# Side-chain swaps in a nanobody against an Aquimarina STAS/SEC14 protein

The target was a STAS/SEC14 domain-containing protein from Aquimarina, possibly a single domain of it: MIATYDLDFCHIQIYNDYLVVTMNEGITVVPEHQNIMPGLVEQHFKNKPFVYISNRIHSYSVNPTTHLKSSKIENLIGIAVVSDNTLQKNQTKIEKAFFSKAFEYFTTMEEALQWKDSMIKNHSH

The starting binder was a 113-residue nanobody: EVQLVESGGGVVQPGGSLRLSCVASRIDFSRRVFAWYRQTPGNQRDWLATIFDLGTTNYADSVKGRFTVSRDNAKNTVYLQMNSLRPEDTALYYCRDLNGRYWGQGTLVTVSS

Predicted complex (target, then binder):
Amino acid sequence: MIATYDLDFCHIQIYNDYLVVTMNEGITVVPEHQNIMPGLVEQHFKNKPFVYISNRIHSYSVNPTTHLKSSKIENLIGIAVVSDNTLQKNQTKIEKAFFSKAFEYFTTMEEALQWKDSMIKNHSH
Amino acid sequence: EVQLVESGGGVVQPGGSLRLSCVASRIDFSRRVFAWYRQTPGNQRDWLATIFDLGTTNYADSVKGRFTVSRDNAKNTVYLQMNSLRPEDTALYYCRDLNGRYWGQGTLVTVSS
């Protein structure tokens, strides 16, 4: 773990080729919450591919148009959602339609990390 | 508790400049991420700029090239240098600690023609 950010709406953990975002209980995620992402990318992922992992351990809502803004981040190569909650699984089907790159749902962090490794390896060079 | 105090607002002519300051207390300032926002009556607060703990900055398109955010960790202070001010920049300006839930009280900037 390279860095952490503890914002008023989420907690962010930064790793070499991925980040893990855990939204707070009761948040509605809107496109404005993505305003921090260009700075995070420049500070930690400049000129290299990375994966965004959404760790959904709390109850919250996502405005799916948020992912249209995320699609503009050139070196973000995929989004993984981690949750064992059926409501979150159904929500991610809707969110997937709004993200133009790889978007996958997993029930465990280990599966998401294996997928992240595959994505980084295949994106190569 | 944690306090954020903005200052430097005032009345300027179009094309003028102002430098806003935000002094933070009772936090570990050097590890915090700060942002500037502004609000006009009847509207939501608009994000303007963010400055990260290591100094990386990003800006809203509406102010890019005219506004510059900076920080002085020794003084626990965040700055917003505002150049080429326009009447539409008239607003109450707030700084925010993005790692916490704290807003300042705001400082008023009026750009009058």

The site had two parts: a strand and adjoining loop carrying target Y5, D6, L7 and D8, and a helical stretch from target E32 to H44. At the start, the binder's CDR2 lay against the helical part, its CDR1 touched target Y5 through V33, and its CDR3 held target D8 through a salt bridge from R96 and a backbone hydrogen bond from L98.

All structures and all effects of sequence changes were computed, not measured. Numbering runs sequentially along each chain and follows no antibody scheme. Residues belong to the binder unless marked as the target's.

## Step 1: G55→P

With G55→P, predicted affinity for the target fell. G55, in CDR2, had only grazed target Q43, and the variant could not be placed reliably on the target. Proline allows far fewer backbone shapes than glycine, so it may have distorted the loop. The starting design remained the current lead.

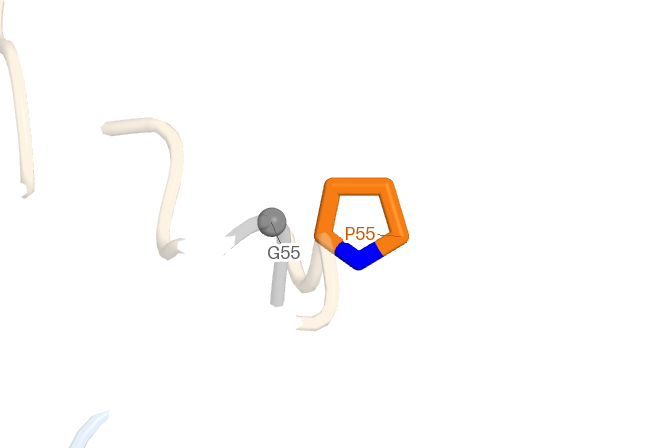
G55→P, with the old residue in gray and the new in orange; target residues, blue in close-ups, are too distant to appear here. Only one of the repeated predictions is pictured each time, with dashes for its possible hydrogen bonds; only those that persist from model to model count as bonds in the text.

## Step 2: T56→N

Predicted affinity for the T56→N variant went down. In CDR2, T56 had rested against target G39, E42 and Q43 and hydrogen-bonded to that glutamine. The variant had no dependable binding geometry. Asparagine can also form hydrogen bonds, but it lacks threonine's compact branched shape, which probably suited the helix surface. T56 was retained.

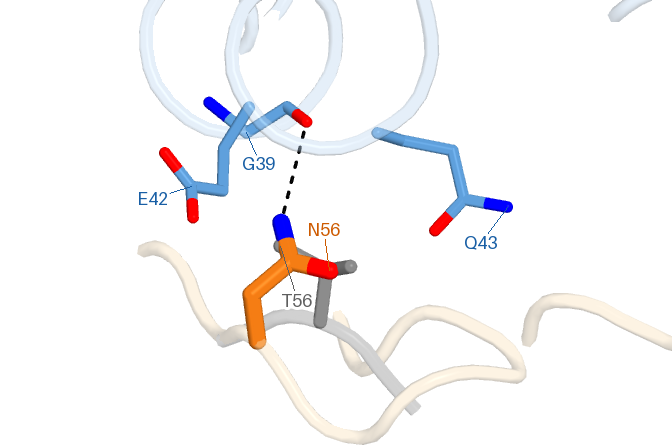
T56→N beside target G39, E42 and Q43.

## Step 3: T50→Y

Relative to the current lead, T50→Y raised the computed affinity. T50, in CDR2, had made no lasting contact, whereas tyrosine reached target L7, N35 and I36. Its large ring plausibly filled unused space between the strand and the helix.

The binder also shifted. Framework Y37 gained a hydrogen bond to target D8 and N58 settled against target N35, while F52 lost contact with target Y5 and Q43, and T56 with target E42. This variant became the current lead.

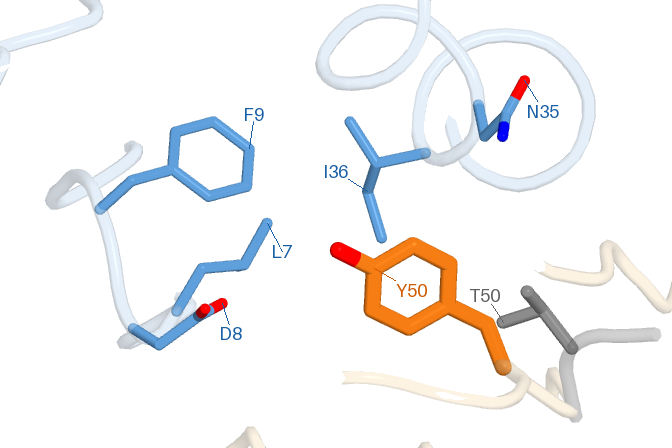
T50→Y among target L7, D8, F9, N35 and I36.

## Step 4: N99→T

As for N99→T, the binder ended up binding worse in the prediction. N99, in CDR3, had hydrogen-bonded to the backbone of target T4 and leaned on target Y5. Threonine only brushed those residues, probably because its hydroxyl has less reach than asparagine's amide. The swap was dropped.

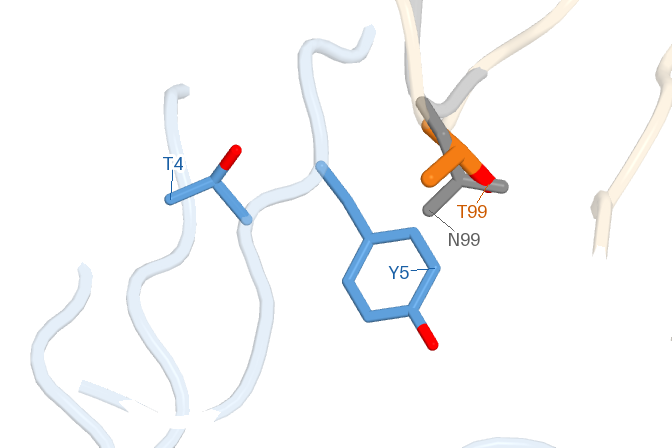
N99→T next to target T4 and Y5.

## Step 5: Y50→K and F52→E

Given Y50→K and F52→E, modelled binding dropped sharply. Y50 had covered target L7, N35 and I36, and F52 had covered target I36, G39 and L40. With both replaced, no credible complex emerged. Burying charges on a largely nonpolar patch is costly, a likely explanation, although the effects of the two swaps could not be separated. Neither was kept.

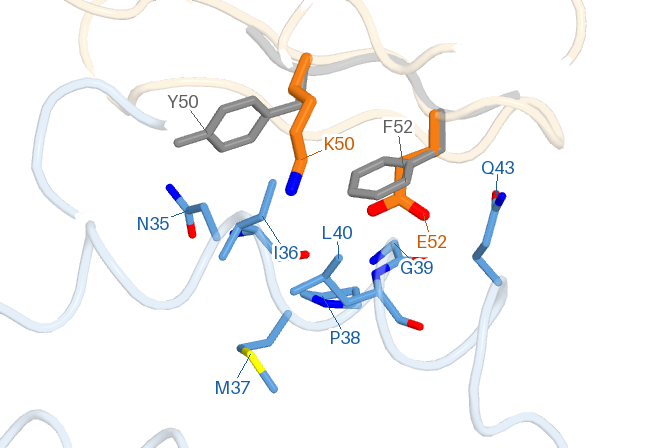
Y50→K and F52→E laid onto the earlier design's pose, with target N35 through L40 and Q43.

## Step 6: V33→Y and L98→K

With V33→Y and L98→K, expected affinity fell steeply. V33 had sat against target Y5, and in the current lead the backbone of L98 paired with that of target D6. The variant's position on the target was uncertain. Tyrosine may have crowded target Y5, or lysine may have unsettled CDR3, but neither swap was tested alone. Both were discarded.

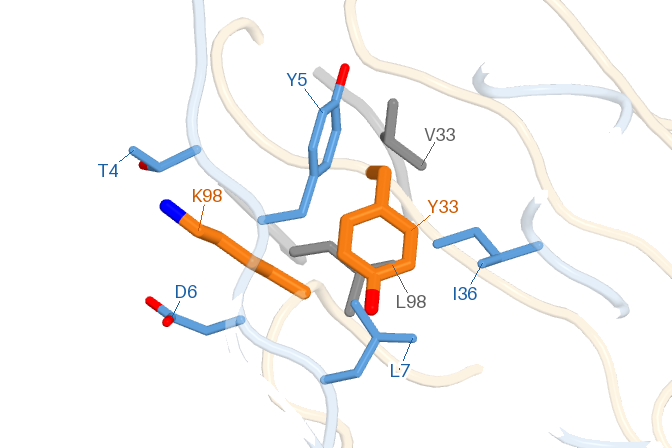
V33→Y and L98→K with target T4 through L7 and I36.

## Step 7: F52→M

Predicted affinity for the F52→M variant went down. Methionine kept the ring's contacts with target I36, G39 and L40 and added target Y5 and Q43. Elsewhere, however, Y37 lost its hydrogen bond to target D8, and N99 let go of target T4 and Y5. Touching more residues need not mean fitting better, and a flexible chain may have braced the interface less well than a rigid ring. F52 stayed.

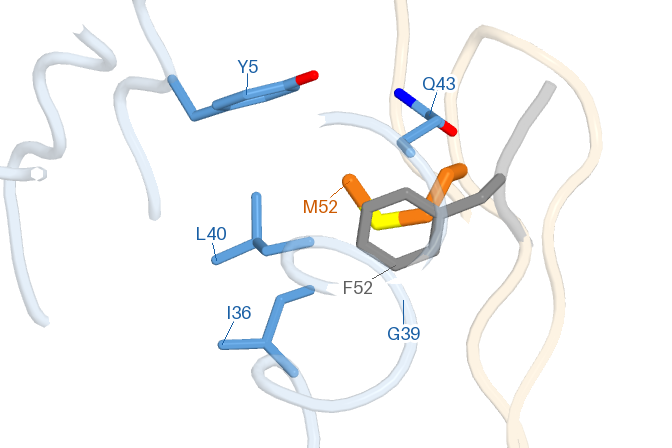
F52→M amid target Y5, I36, G39, L40 and Q43.

## Step 8: R101→H

Relative to the current lead, R101→H neither raised nor lowered the computed affinity appreciably. R101, in CDR3, had lain against target D6 and formed a salt bridge with it. Histidine preserved the contact and offered a hydrogen bond instead, suggesting that a full positive charge was not essential here. The current lead kept R101.

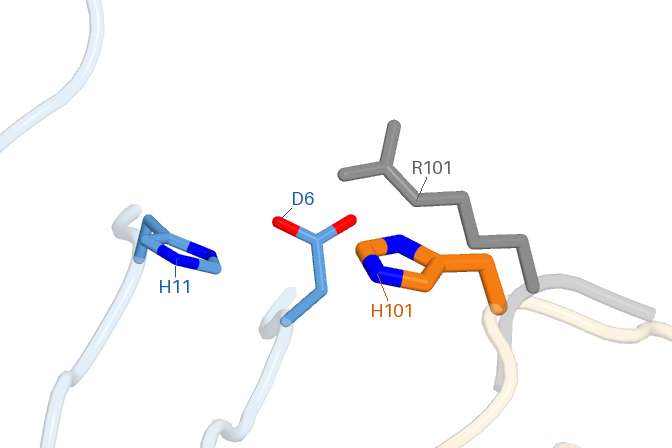
R101→H near target D6 and H11.

## Step 9: Y50→T and D53→V

As for Y50→T with D53→V, the binder was predicted to bind worse. Returning to threonine gave up the contacts with target L7, N35 and I36. D53 had hydrogen-bonded to target Q43; valine touched that residue and bonded to it through the backbone, while L98 picked up target L7. Given step 3, the missing ring was the likelier cause, though valine's own effect remained unknown. The current lead was unchanged.

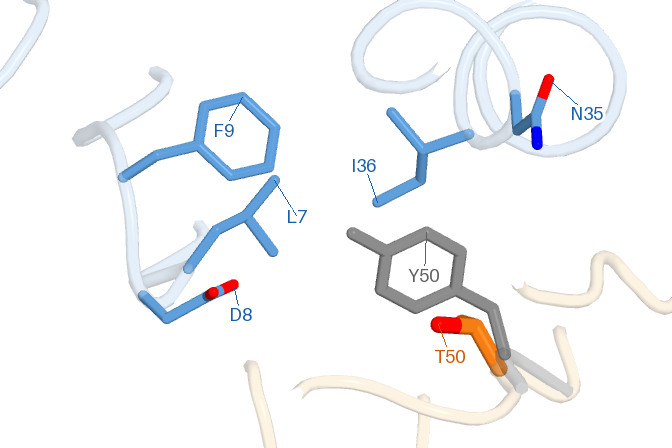
Y50→T with target L7, D8, F9, N35 and I36.

## Step 10: N58→I and G100→R

Modelled binding rose with N58→I and G100→R. N58, in CDR2, had touched target N35 and hydrogen-bonded to its backbone. Isoleucine gave up that bond but spread across target N35, P38 and G39, where proline and glycine offer a good surface for a nonpolar side chain. In CDR3, G100 had had no consistent partner, and arginine only skimmed target D8.

The binder moved as well. Y50 gained a hydrogen bond to the backbone of target E32 and D53 gained one to target Y5, while Y37 left target D8 and Y50 left target L7. Isoleucine's packing, arginine's attraction to an acidic patch and the shift could each have contributed. Both swaps joined Y50 in the current lead.

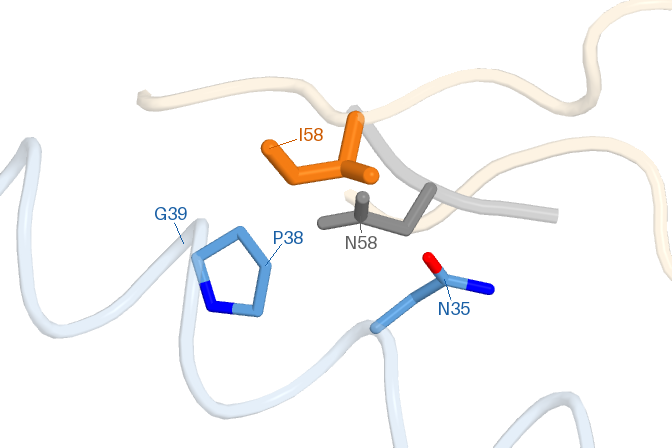
N58→I against target N35, P38 and G39.

## Step 11: F52→P and L54→F

With F52→P and L54→F, predicted affinity fell a long way. F52 had covered target I36, G39 and L40, while L54 had touched target Q43 and bonded to it through the backbone. No trustworthy arrangement was found for the variant. Proline removed the aromatic ring and may have bent CDR2, but the added bulk at position 54 could also have mattered. Neither swap went forward.

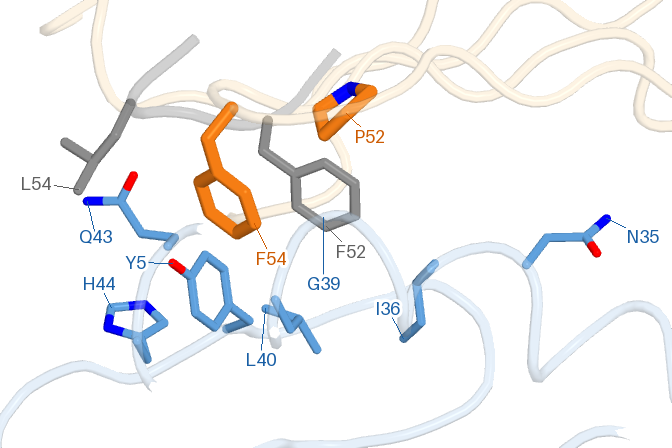
F52→P and L54→F with target Y5, N35, I36, G39, L40, Q43 and H44.

## Step 12: F52→V

Predicted affinity for the F52→V variant went down greatly. Valine reached target L40 but no longer target I36 or G39. Nearby, T56 lost its hold on target Q43, and I58 parted from target P38. Being hydrophobic was apparently not enough, and the position seemed to need a side chain large enough to span the patch. F52 was retained.

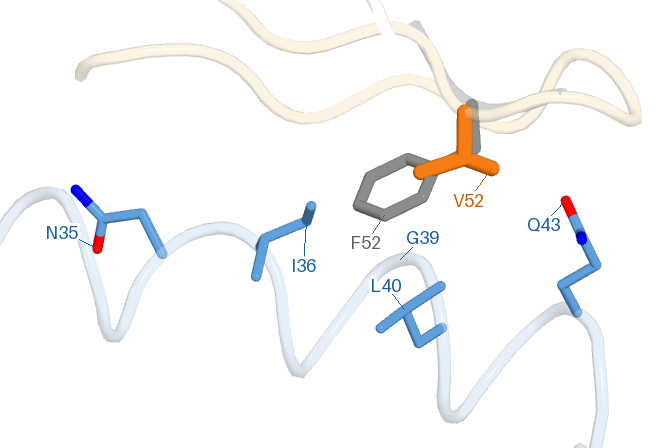
F52→V facing target N35, I36, G39, L40 and Q43.

## Step 13: D53→W and N99→A

Together, D53→W and N99→A left computed affinity about level with the current lead. D53 had hydrogen-bonded to target Y5 and Q43; tryptophan lay against target Q43 and H44 and made a backbone hydrogen bond to the former. N99 had bonded to the backbone of target D6, whereas alanine merely grazed target T4.

As the binder shifted, Y37 regained target D8 and F52 regained target Q43, but Y50 lost target E32 and N35, and T56 lost target E42. Gains and losses may have cancelled. The pair was not adopted.

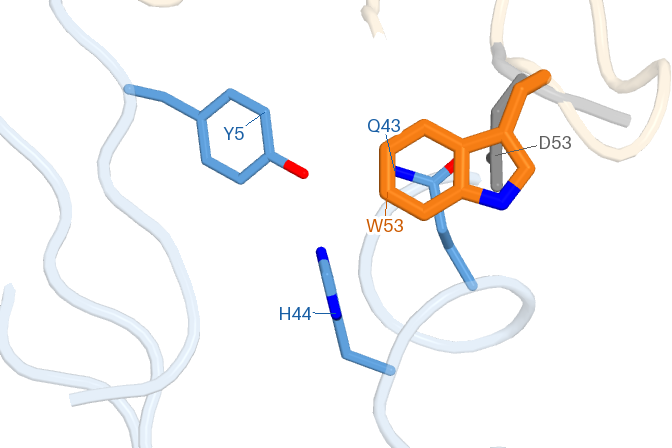
D53→W with target Y5, Q43 and H44, the old binder laid onto the new pose.

## Step 14: R96→K

As for R96→K, the binder ended up with better predicted binding. Both arginine and lysine formed a salt bridge from CDR3 to target D8, so the contacts did not explain the gain. K96 was carried forward in the current lead, alongside Y50, I58 and R100.

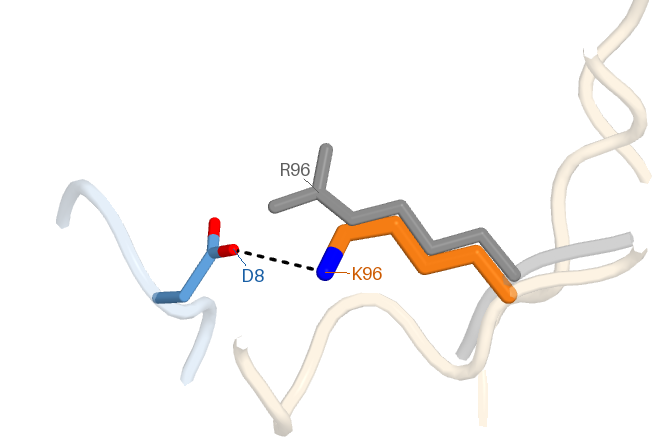
R96→K opposite target D8.

## Step 15: V33→Y and T56→N

Given V33→Y and T56→N, modelled binding dropped heavily. V33 had still rested on target Y5, and T56 on target G39, E42 and Q43, but the variant could not be positioned with any certainty. T56→N had already been unfavorable alone in step 2. The larger loss here suggested an added cost from tyrosine, although the current lead had changed in between. Both swaps were rejected.

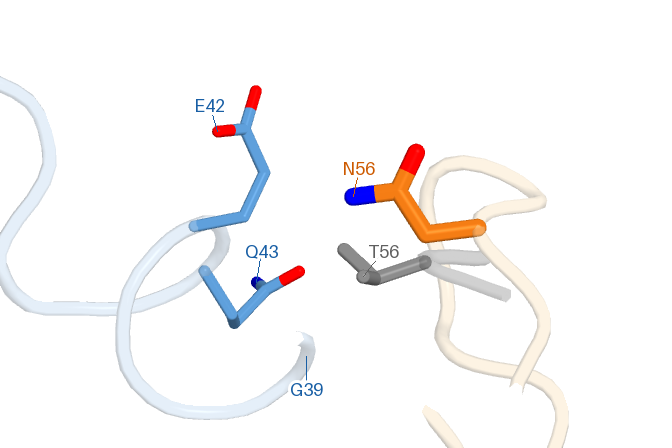
T56→N alongside target G39, E42 and Q43.

## Step 16: F52→T

With F52→T, expected affinity fell sharply. The ring that had covered target I36, G39 and L40 was gone, and no reliable complex was obtained. Threonine is about the size of valine and more polar, so it probably shared valine's short reach while suiting the nonpolar patch less. F52 again stayed.

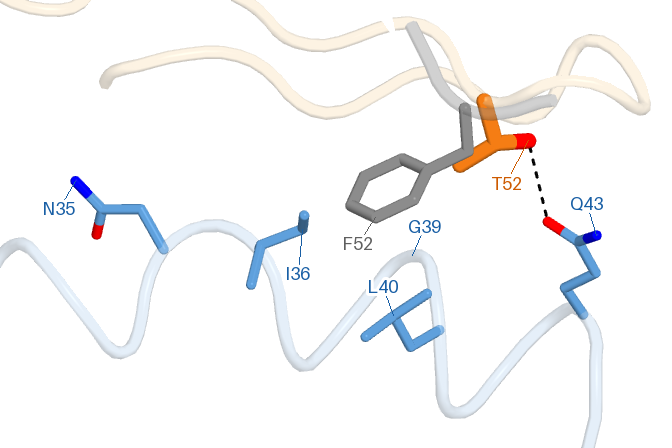
F52→T facing target N35, I36, G39, L40 and Q43.

## Step 17: L54→I

Predicted affinity for the L54→I variant went down. Leucine had lain against target Q43 and bonded to it through the backbone, whereas isoleucine touched target E42 instead. The binder shifted, gaining hydrogen bonds from Y37 to target D8 and from K96 to the backbone of target D6, but losing those from Y50 to target E32 and from D53 to target Y5. Branching closer to the backbone may have changed how CDR2 sat. L54 was kept.

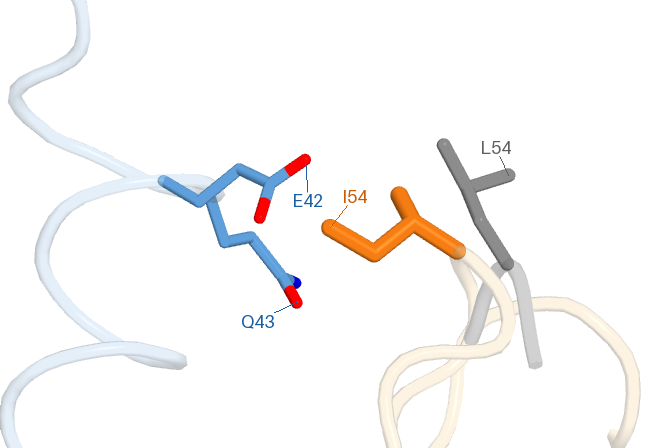
L54→I with target E42 and Q43, the old binder laid onto the new pose.

## The resulting design

The best design overall came from step 14 and carried T50→Y, N58→I, R96→K and G100→R: EVQLVESGGGVVQPGGSLRLSCVASRIDFSRRVFAWYRQTPGNQRDWLAYIFDLGTTIYADSVKGRFTVSRDNAKNTVYLQMNSLRPEDTALYYCKDLNRRYWGQGTLVTVSS

Its predicted binding was far better than the starting design's, and its interface was modelled with moderate confidence.

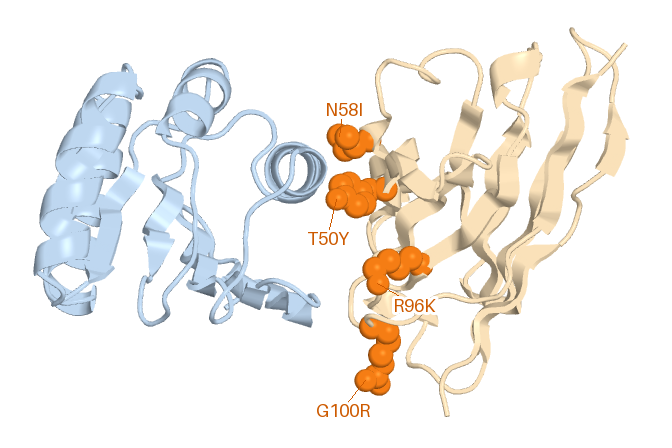
The whole final complex, with the target in pale blue, the binder in pale orange and the side chains that differ from the start as orange spheres.

## What this target wants from a binder

Against the helical stretch, the predictions favored large aromatic side chains in CDR2: phenylalanine at 52 over target I36, G39 and L40, and tyrosine at 50 over target N35 and I36, with a hydrogen bond to the backbone of target E32. Around these, they favored leucine at 54 and threonine at 56, both engaging target Q43, with glycine between them. Nonpolar I58, over target P38 and G39, was favored together with R100, though neither was tested alone.

Along the strand and loop, they favored a positive charge at 96 facing target D8, lysine more than arginine. Small V33 against target Y5, the backbone of L98, and asparagine at 99 bonding to the target's backbone completed that side. There was some latitude, since histidine at 101 and the pairing of W53 with A99 changed little.

The predictions argued most clearly against replacing F52: flexible methionine was worse, and small valine and threonine were far worse. They also disfavored proline at 55 and the paired charges at 50 and 52, and both variants with tyrosine at 33 fared very poorly. Even mild-looking swaps at 54, 56 and 99 lowered predicted affinity, suggesting that shape and reach mattered there as well as chemical class.